Scientist: The target is pyridoxamine 5'-phosphate oxidase from Actinomycetes: MSVKVDLDRLSGTLADFTFAYLVTVGDDFRAHTVAVSPVLSGGTFDVGPVGNGTRRNTSAHPDVTLVWPPHDPGGHSLIVDGRGRVDGDAVTVTPVGAVLHRPAPT

The starting nanobody, numbered sequentially along its chain, is: QVKLEESGGGLVQAGGSLRLSCAASGRFDDVLFIGWFRQTPGKERELVAAIFGRTGGTHYADSVKGRFTISRDNAKSTVYLQMNSLKPEDTAVYYCAALEFFDGERYWGPGTQVTVSS

This is the structural model for those sequences.
């Protein structure tokens, strides 16, 4: 179940979260996931330095996702889809859409 | 886990068109992308087209760019591949695939045959 989060309200929503995963896709279209501590400034996330594989993926396939896991058990994840850009050894992500997500009951 | 089932394959003359459908069921909101791969005998599956999660970004192999269009109908949980100006080299089994970003697994449909006669 997902609830839309308006992009101009992201900073308030982020107060409930600590760290994130950056999800990128390689040329084989397999997911590559790394832990990051993104900082939102001026509507763009500074993800910080990441490894060569993540940078190659982001350059080749800029559609990326940031996922903040729930702070508390049973809570919502924050998922932000966006466009990634490599700048030196770092990545920035411009958000396109955001949701609060809780897995459907099984 | 998402389950995928393709339809719309068949035999068509060169220059013709087909529209493939990929119906998805199960949990759909954990998917990074849904796309189409194709495989000819003796070769590995190759990406044809993909449509990304919430961004809606699309990606096409160079060999199909301008001829194929991927689209999505979220209300029906269905992804389409419109294939125009078909060539004999487009003959392959076409597989719908989804990538779930929490488990990193690619999930495949059973495939649908597309045959383009000259």
């Amino acid at each position: 179940m997902s609830v839309k989060v308006d992009l101009d309200r992201l900073s308030g929503t982020l107060a409930d979260f600590t760290f994130a995963y950056l999800v990128t896709v390689g040329d084989d279209f397999r997911a590559h996931t790394v832990a990051v501590s993104p900082v939102l400034s001026g509507g763009t996330f500074d993800v910080g330095p990441v490894g060569n594989g993540t940078r190659r993926n982001t350059s080749a396939h800029p559609d990326v996702t940031l996922v903040w896991p729930p702070h508390d058990p049973g809570g919502h994840s924050l998922i932000v889809d966006g466009r990634g850009r490599v700048d030196g050894d770092a990545v920035t992500v411009t958000p396109v859409g955001a949701v609060l997500h809780r897995p459907a009951p099984t | 886990q998402v389950k995928l089932e393709e339809s719309g394959g068949g035999l068509v003359q060169a220059g013709g068109s087909l529209r493939l459908s990929c119906a998805a069921s199960g949990r759909f909101d954990d998917v990074l992308f849904i796309g189409w791969f194709r495989q000819t005998p003796g070769k590995e599956r190759e990406l044809v087209a993909a449509i990304f999660g919430r961004t809606g970004g699309t990606h096409y192999a160079d060999s199909v760019k301008g001829r194929f269009t991927i689209s999505r109908d979220n209300a029906k949980s269905t992804v389409y591949l419109q294939m125009n100006s078909l060539k004999p080299e487009d003959t392959a089994v076409y597989y719908c695939a989804a990538l779930e970003f929490f488990d990193g697994e690619r999930y495949w449909g059973p495939g649908t045959q597309v045959t383009v006669s000259s």

Colleague: All structures and outcomes here are computed predictions, untested by experiment.

Scientist: What happens with methionine in place of the binder's Phe52?

Colleague: The modelled interface deteriorates. In CDR2, Phe52 rests against the target's Phe29 and Asp63. The variant has no reliable pose, so a need for the ring in this setting is only an inference. The starting design remains the template, the best so far.

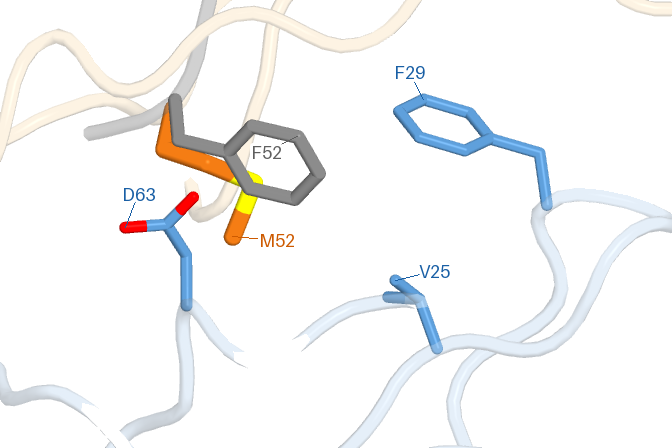
Methionine (orange) in place of binder Phe52 (gray), with target Val25, Phe29 and Asp63 in blue. The close-ups each come from a single predicted structure, whose polar contacts are dashed; the discussion ignores those that don't recur across predictions.

Scientist: And arginine in place of Leu99, in CDR3?

Colleague: The modelled interface deteriorates sharply. Leucine lies against the target's Arg30 and Ala31. The variant cannot be placed with confidence, but a long, positive side chain may be unwelcome beside that target arginine.

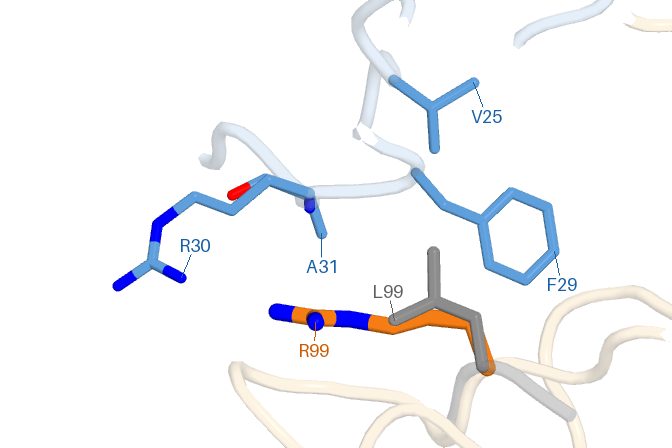
Arginine in place of binder Leu99, with target Val25, Phe29, Arg30 and Ala31.

Scientist: What about lysine in place of Phe33 in CDR1, with leucine in place of Gly104 in CDR3?

Colleague: Together they improve the modelled interface, and both enter the template. Lys33 keeps the contact with target Phe29, reaches target Val25 and hydrogen-bonds to target His61. Leu104 settles against target Ala31, which glycine only grazes.

The pose also shifts. Binder Phe37 and Ala50 meet target Phe29 as binder His59 leaves it, and binder Leu47 reaches target Asp27. Binder Arg54 loses a backbone hydrogen bond to target Asp81, and binder Thr55 leaves target Gly82. Neither replacement can take the credit alone.

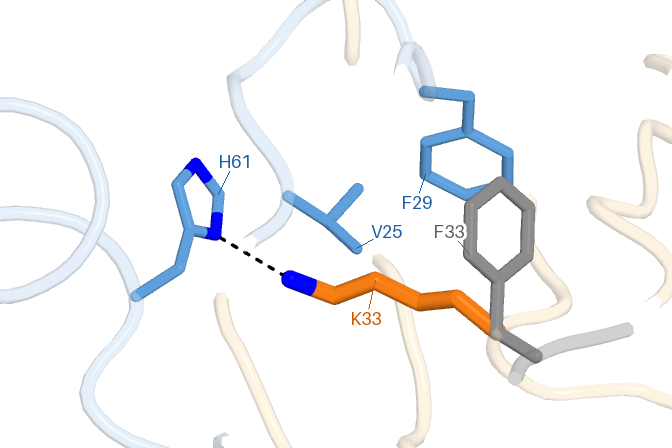
Lysine in place of binder Phe33, with target Val25, Phe29 and His61.

Scientist: How does alanine in place of the binder's Asp29 fare?

Colleague: The modelled interface is essentially unchanged. In the current pose, neither side chain at this CDR1 position keeps a steady contact with the target, which probably explains the indifference. The template retains aspartate.

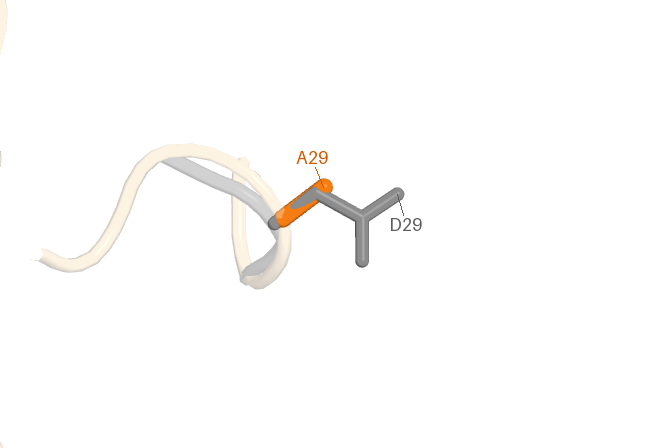
Alanine in place of binder Asp29, with no target residue near enough to draw.

Scientist: What does asparagine in place of the binder's Phe101 do?

Colleague: It makes the modelled interface deteriorate greatly. This CDR3 ring covers the target's Thr65, Val67 and Ile79, a largely nonpolar patch of strand. Asparagine yields no dependable pose, and a small polar amide is probably a poor match for that surface.

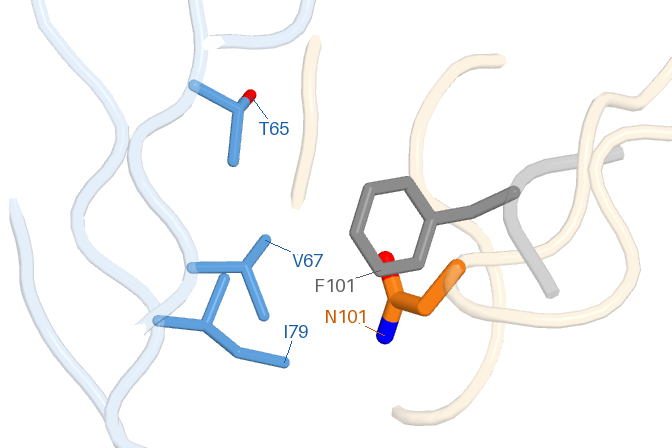
Asparagine in place of binder Phe101, with target Thr65, Val67 and Ile79.

Scientist: And leucine in place of that same Phe101?

Colleague: Here the modelled interface improves, so Leu101 joins the template. It gives up target Thr65 but keeps Val67 and Ile79. The patch seems to want a hydrophobic partner without needing an aromatic one.

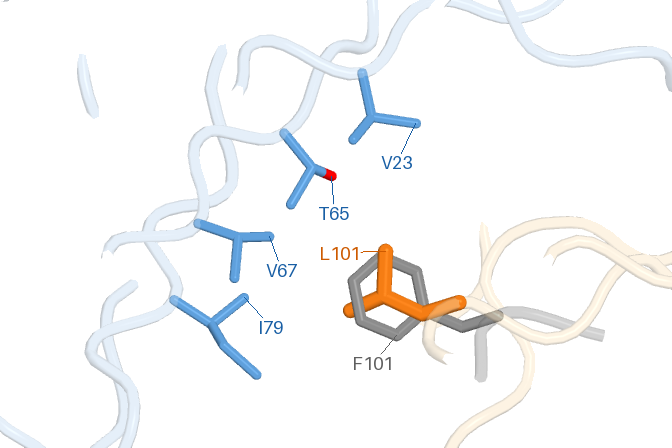
Leucine in place of binder Phe101, with target Val23, Thr65, Val67 and Ile79.

Scientist: The next trial puts arginine in place of Gly35 and valine in place of Leu101 on the binder. What follows?

Colleague: A severe deterioration of the modelled interface, with no trustworthy pose. Gly35, in CDR1, just brushes target Phe29, and arginine may not fit there. Valine may be too short to reach target Val67 and Ile79 as leucine does. Either replacement, or both, could be responsible.

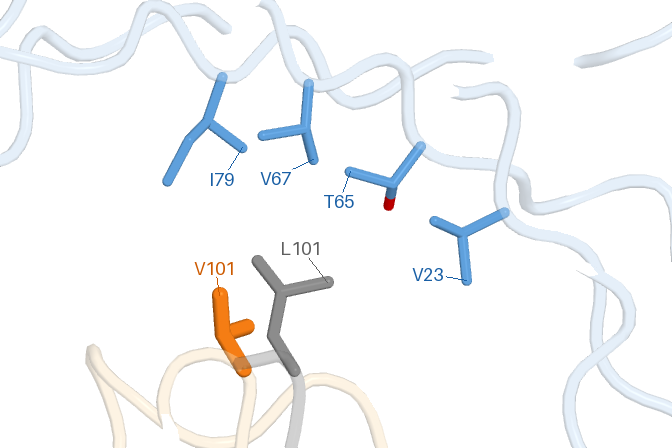
Valine in place of binder Leu101, laid onto the template's pose, with target Val23, Thr65, Val67 and Ile79.

Scientist: What about serine in place of Thr55, in CDR2?

Colleague: The modelled interface holds about level, and threonine stays. Thr55 hydrogen-bonds to target Asp63 and sits against target Asp81 and Val96, whereas serine only skims all three. The contacts don't explain why that costs so little.

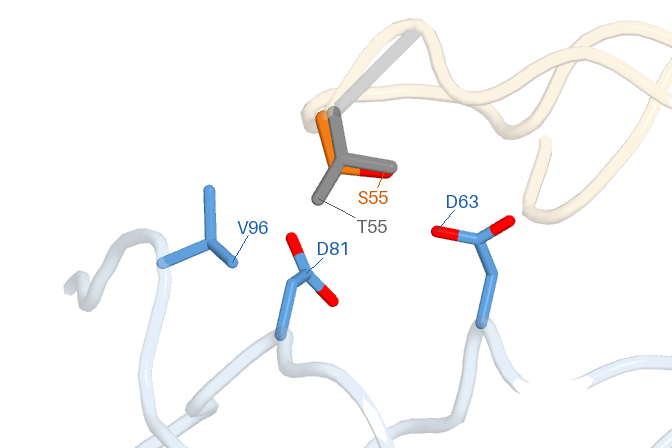
Serine in place of binder Thr55, with target Asp63, Asp81 and Val96.

Scientist: Suppose the binder has glutamate in place of Asp30 and lysine in place of Arg106?

Colleague: There is no appreciable change in the modelled interface, and neither is kept. In CDR1, the longer glutamate hydrogen-bonds to target His101, which aspartate hardly reaches. In CDR3, lysine preserves the hydrogen bond to target Asp28's backbone and the contact with target Phe29, but sheds both the packing and the charge conflict with target Arg30. Elsewhere, binder Leu101 gains target Val23, while binder Leu47 and Arg54 lose some packing. Gains and losses may cancel.

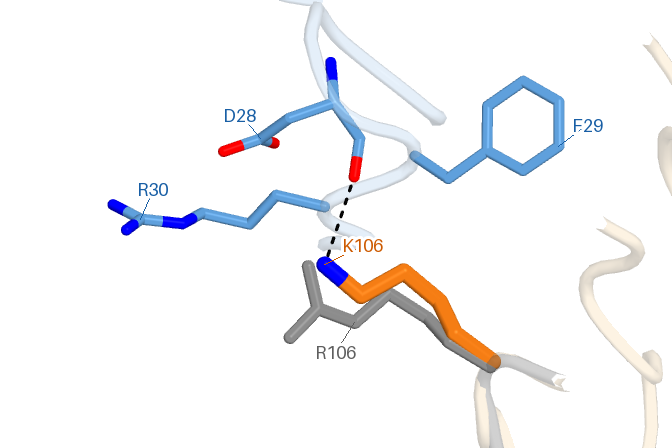
Lysine in place of binder Arg106, with target Asp28, Phe29 and Arg30.

Scientist: And serine in place of the binder's Asp30, with phenylalanine in place of its Leu104?

Colleague: With that pair, the modelled interface deteriorates. Serine loses the faint contact with target His101, while phenylalanine keeps target Ala31 and adds target Thr33. These contacts offer no clear cause, and the trial cannot separate the two replacements.

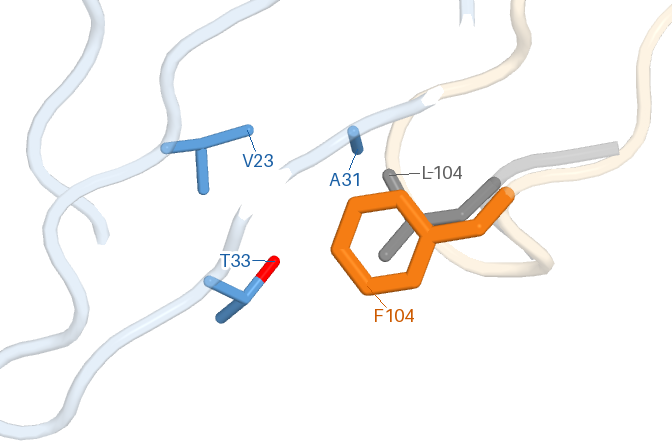
Phenylalanine in place of binder Leu104, with target Val23, Ala31 and Thr33.

Scientist: What comes of tyrosine in place of Ala97, in CDR3?

Colleague: The modelled interface deteriorates markedly. Alanine's methyl group already meets target Phe29, so there is probably no room for a large ring. The variant's pose is too uncertain to confirm that.

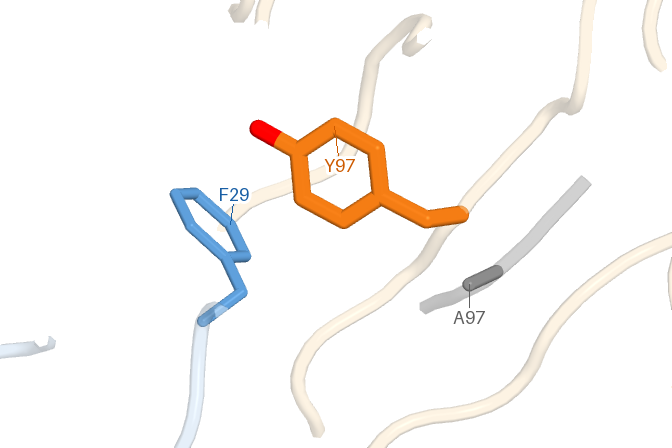
Tyrosine in place of binder Ala97, with target Phe29.

Scientist: And next door in the binder, proline in place of Ala98?

Colleague: Again the modelled interface deteriorates heavily, and no convincing pose emerges. Ala98 makes only glancing contact with target Phe29, so lost packing is an unlikely cause. Proline restricts the backbone and removes its amide hydrogen, which could distort the base of CDR3.

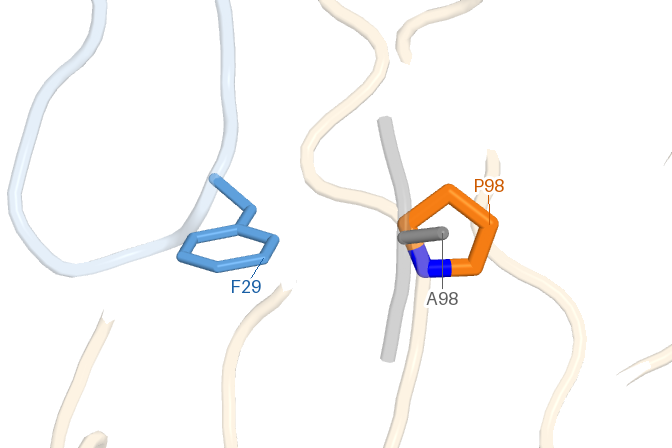
Proline in place of binder Ala98, laid onto the template's pose, with target Phe29.

Scientist: How about leucine in place of Phe52 and leucine in place of Phe102 on the binder?

Colleague: The modelled interface deteriorates. Phe52 now lies against the target's Asp63, Val64 and Asp81, of which leucine keeps only Asp63. In CDR3, Phe102 covers target Ile79 and His101, whereas leucine merely grazes target Pro103. Binder Leu32 gains target Thr65, but binder Lys33 loses its hydrogen bond and binder Arg54 its packing against target Asp81. Uncovering target Ile79 may matter, though neither replacement is tested alone.

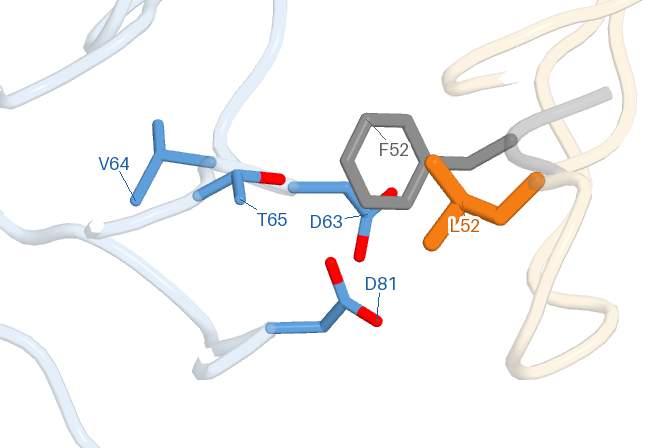
Leucine in place of binder Phe52, with target Asp63, Val64, Thr65 and Asp81.

Scientist: What happens with lysine in place of Arg54, in CDR2?

Colleague: The modelled interface deteriorates steeply, although the charge is the same. Arginine forms a salt bridge with target Asp81, while lysine instead hydrogen-bonds to target Ser2 and leans on target Val99. Binder Thr55 gains a hydrogen bond to target Asp81 and binder Leu32 adds packing, but binder Phe102 leaves target Ile79 and binder Lys33 loses its hydrogen bond. Arginine's broad guanidinium group probably holds the aspartate in a way lysine cannot.

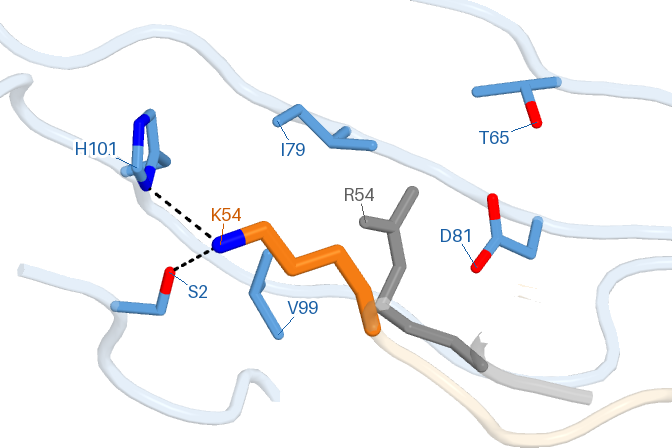
Lysine in place of binder Arg54, with target residues including Ser2, Ile79, Asp81 and Val99.

Scientist: What does methionine in place of the binder's Phe52 do on the current template?

Colleague: The modelled interface improves greatly, and Met52 enters the template. Of the ring's target contacts, Asp63, Val64 and Asp81, methionine keeps only the first, and binder Lys33 loses its hydrogen bond to target His61. So the contacts don't explain the gain. The same replacement hurts the starting design, where Phe52 touches target Phe29. Perhaps the shifted pose frees it from that job and suits a flexible side chain.

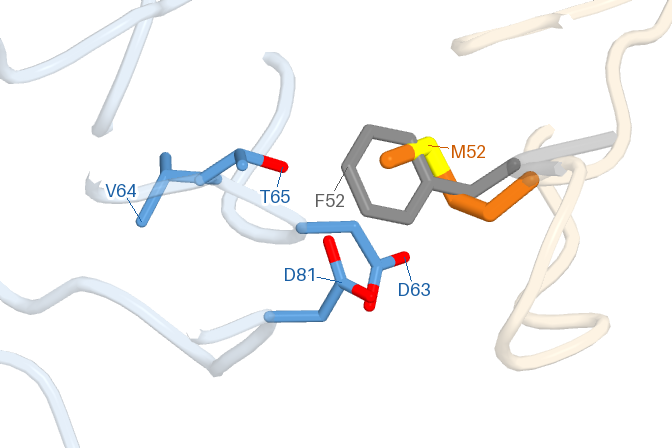
Methionine in place of binder Phe52, with target Asp63, Val64, Thr65 and Asp81.

Scientist: And isoleucine in place of the binder's Thr55?

Colleague: That makes the modelled interface deteriorate, so threonine stays. Both residues touch target Asp81 and Val96. Since serine is tolerated on an earlier template, a small side chain with a hydroxyl may suit this acidic neighbourhood better than a bulkier hydrocarbon.

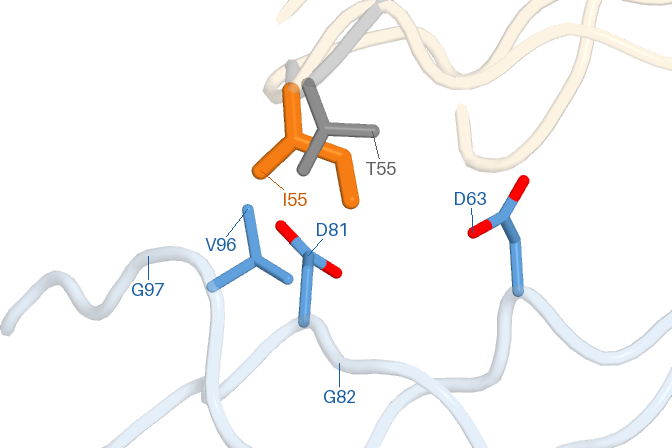
Isoleucine in place of binder Thr55, with target residues including Asp63, Asp81 and Val96.

Scientist: Which design is best overall?

Colleague: The one with lysine in place of Phe33, methionine in place of Phe52, leucine in place of Phe101 and leucine in place of Gly104. Its modelled interface is confidently predicted and much improved over the start. Its sequence is: QVKLEESGGGLVQAGGSLRLSCAASGRFDDVLKIGWFRQTPGKERELVAAIMGRTGGTHYADSVKGRFTISRDNAKSTVYLQMNSLKPEDTAVYYCAALELFDLERYWGPGTQVTVSS

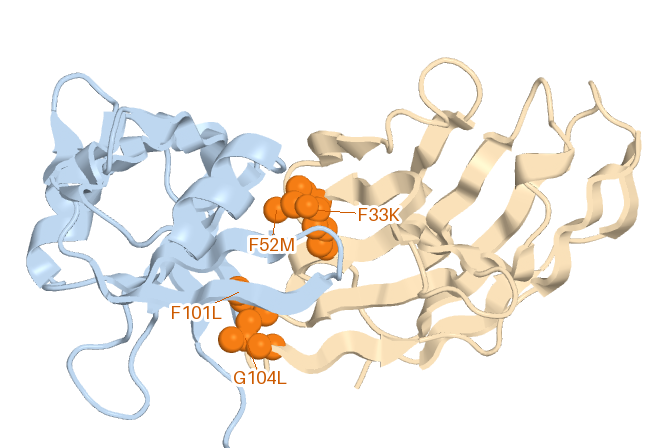
The final complex, with the target pale blue, the binder pale orange and side chains that differ from the start as orange spheres.

Scientist: So what does this target want from a binder?

Colleague: The predictions favor enclosing the target's Phe29 with the binder's Lys33, Phe37, Leu47, Ala50, Ala97, Leu99 and Arg106. Lys33's hydrogen bond appears dispensable, since the best design lacks it. Nearby, binder Leu104 covers target Ala31, though its benefit is seen only together with Lys33.

They also favor hydrophobic cover for target Val67 and Ile79, from binder Leu101 and Phe102. Facing the target's acidic Asp63 and Asp81, they prefer a CDR2 with arginine at 54 for the salt bridge, threonine or serine at 55, and methionine at 52 once the other three replacements are present.

On the binder, they argue against a large ring at 97, proline at 98, arginine at 99, a small polar residue at 101, lysine at 54 and isoleucine at 55. As position 52 shows, such preferences can change with the rest of the design.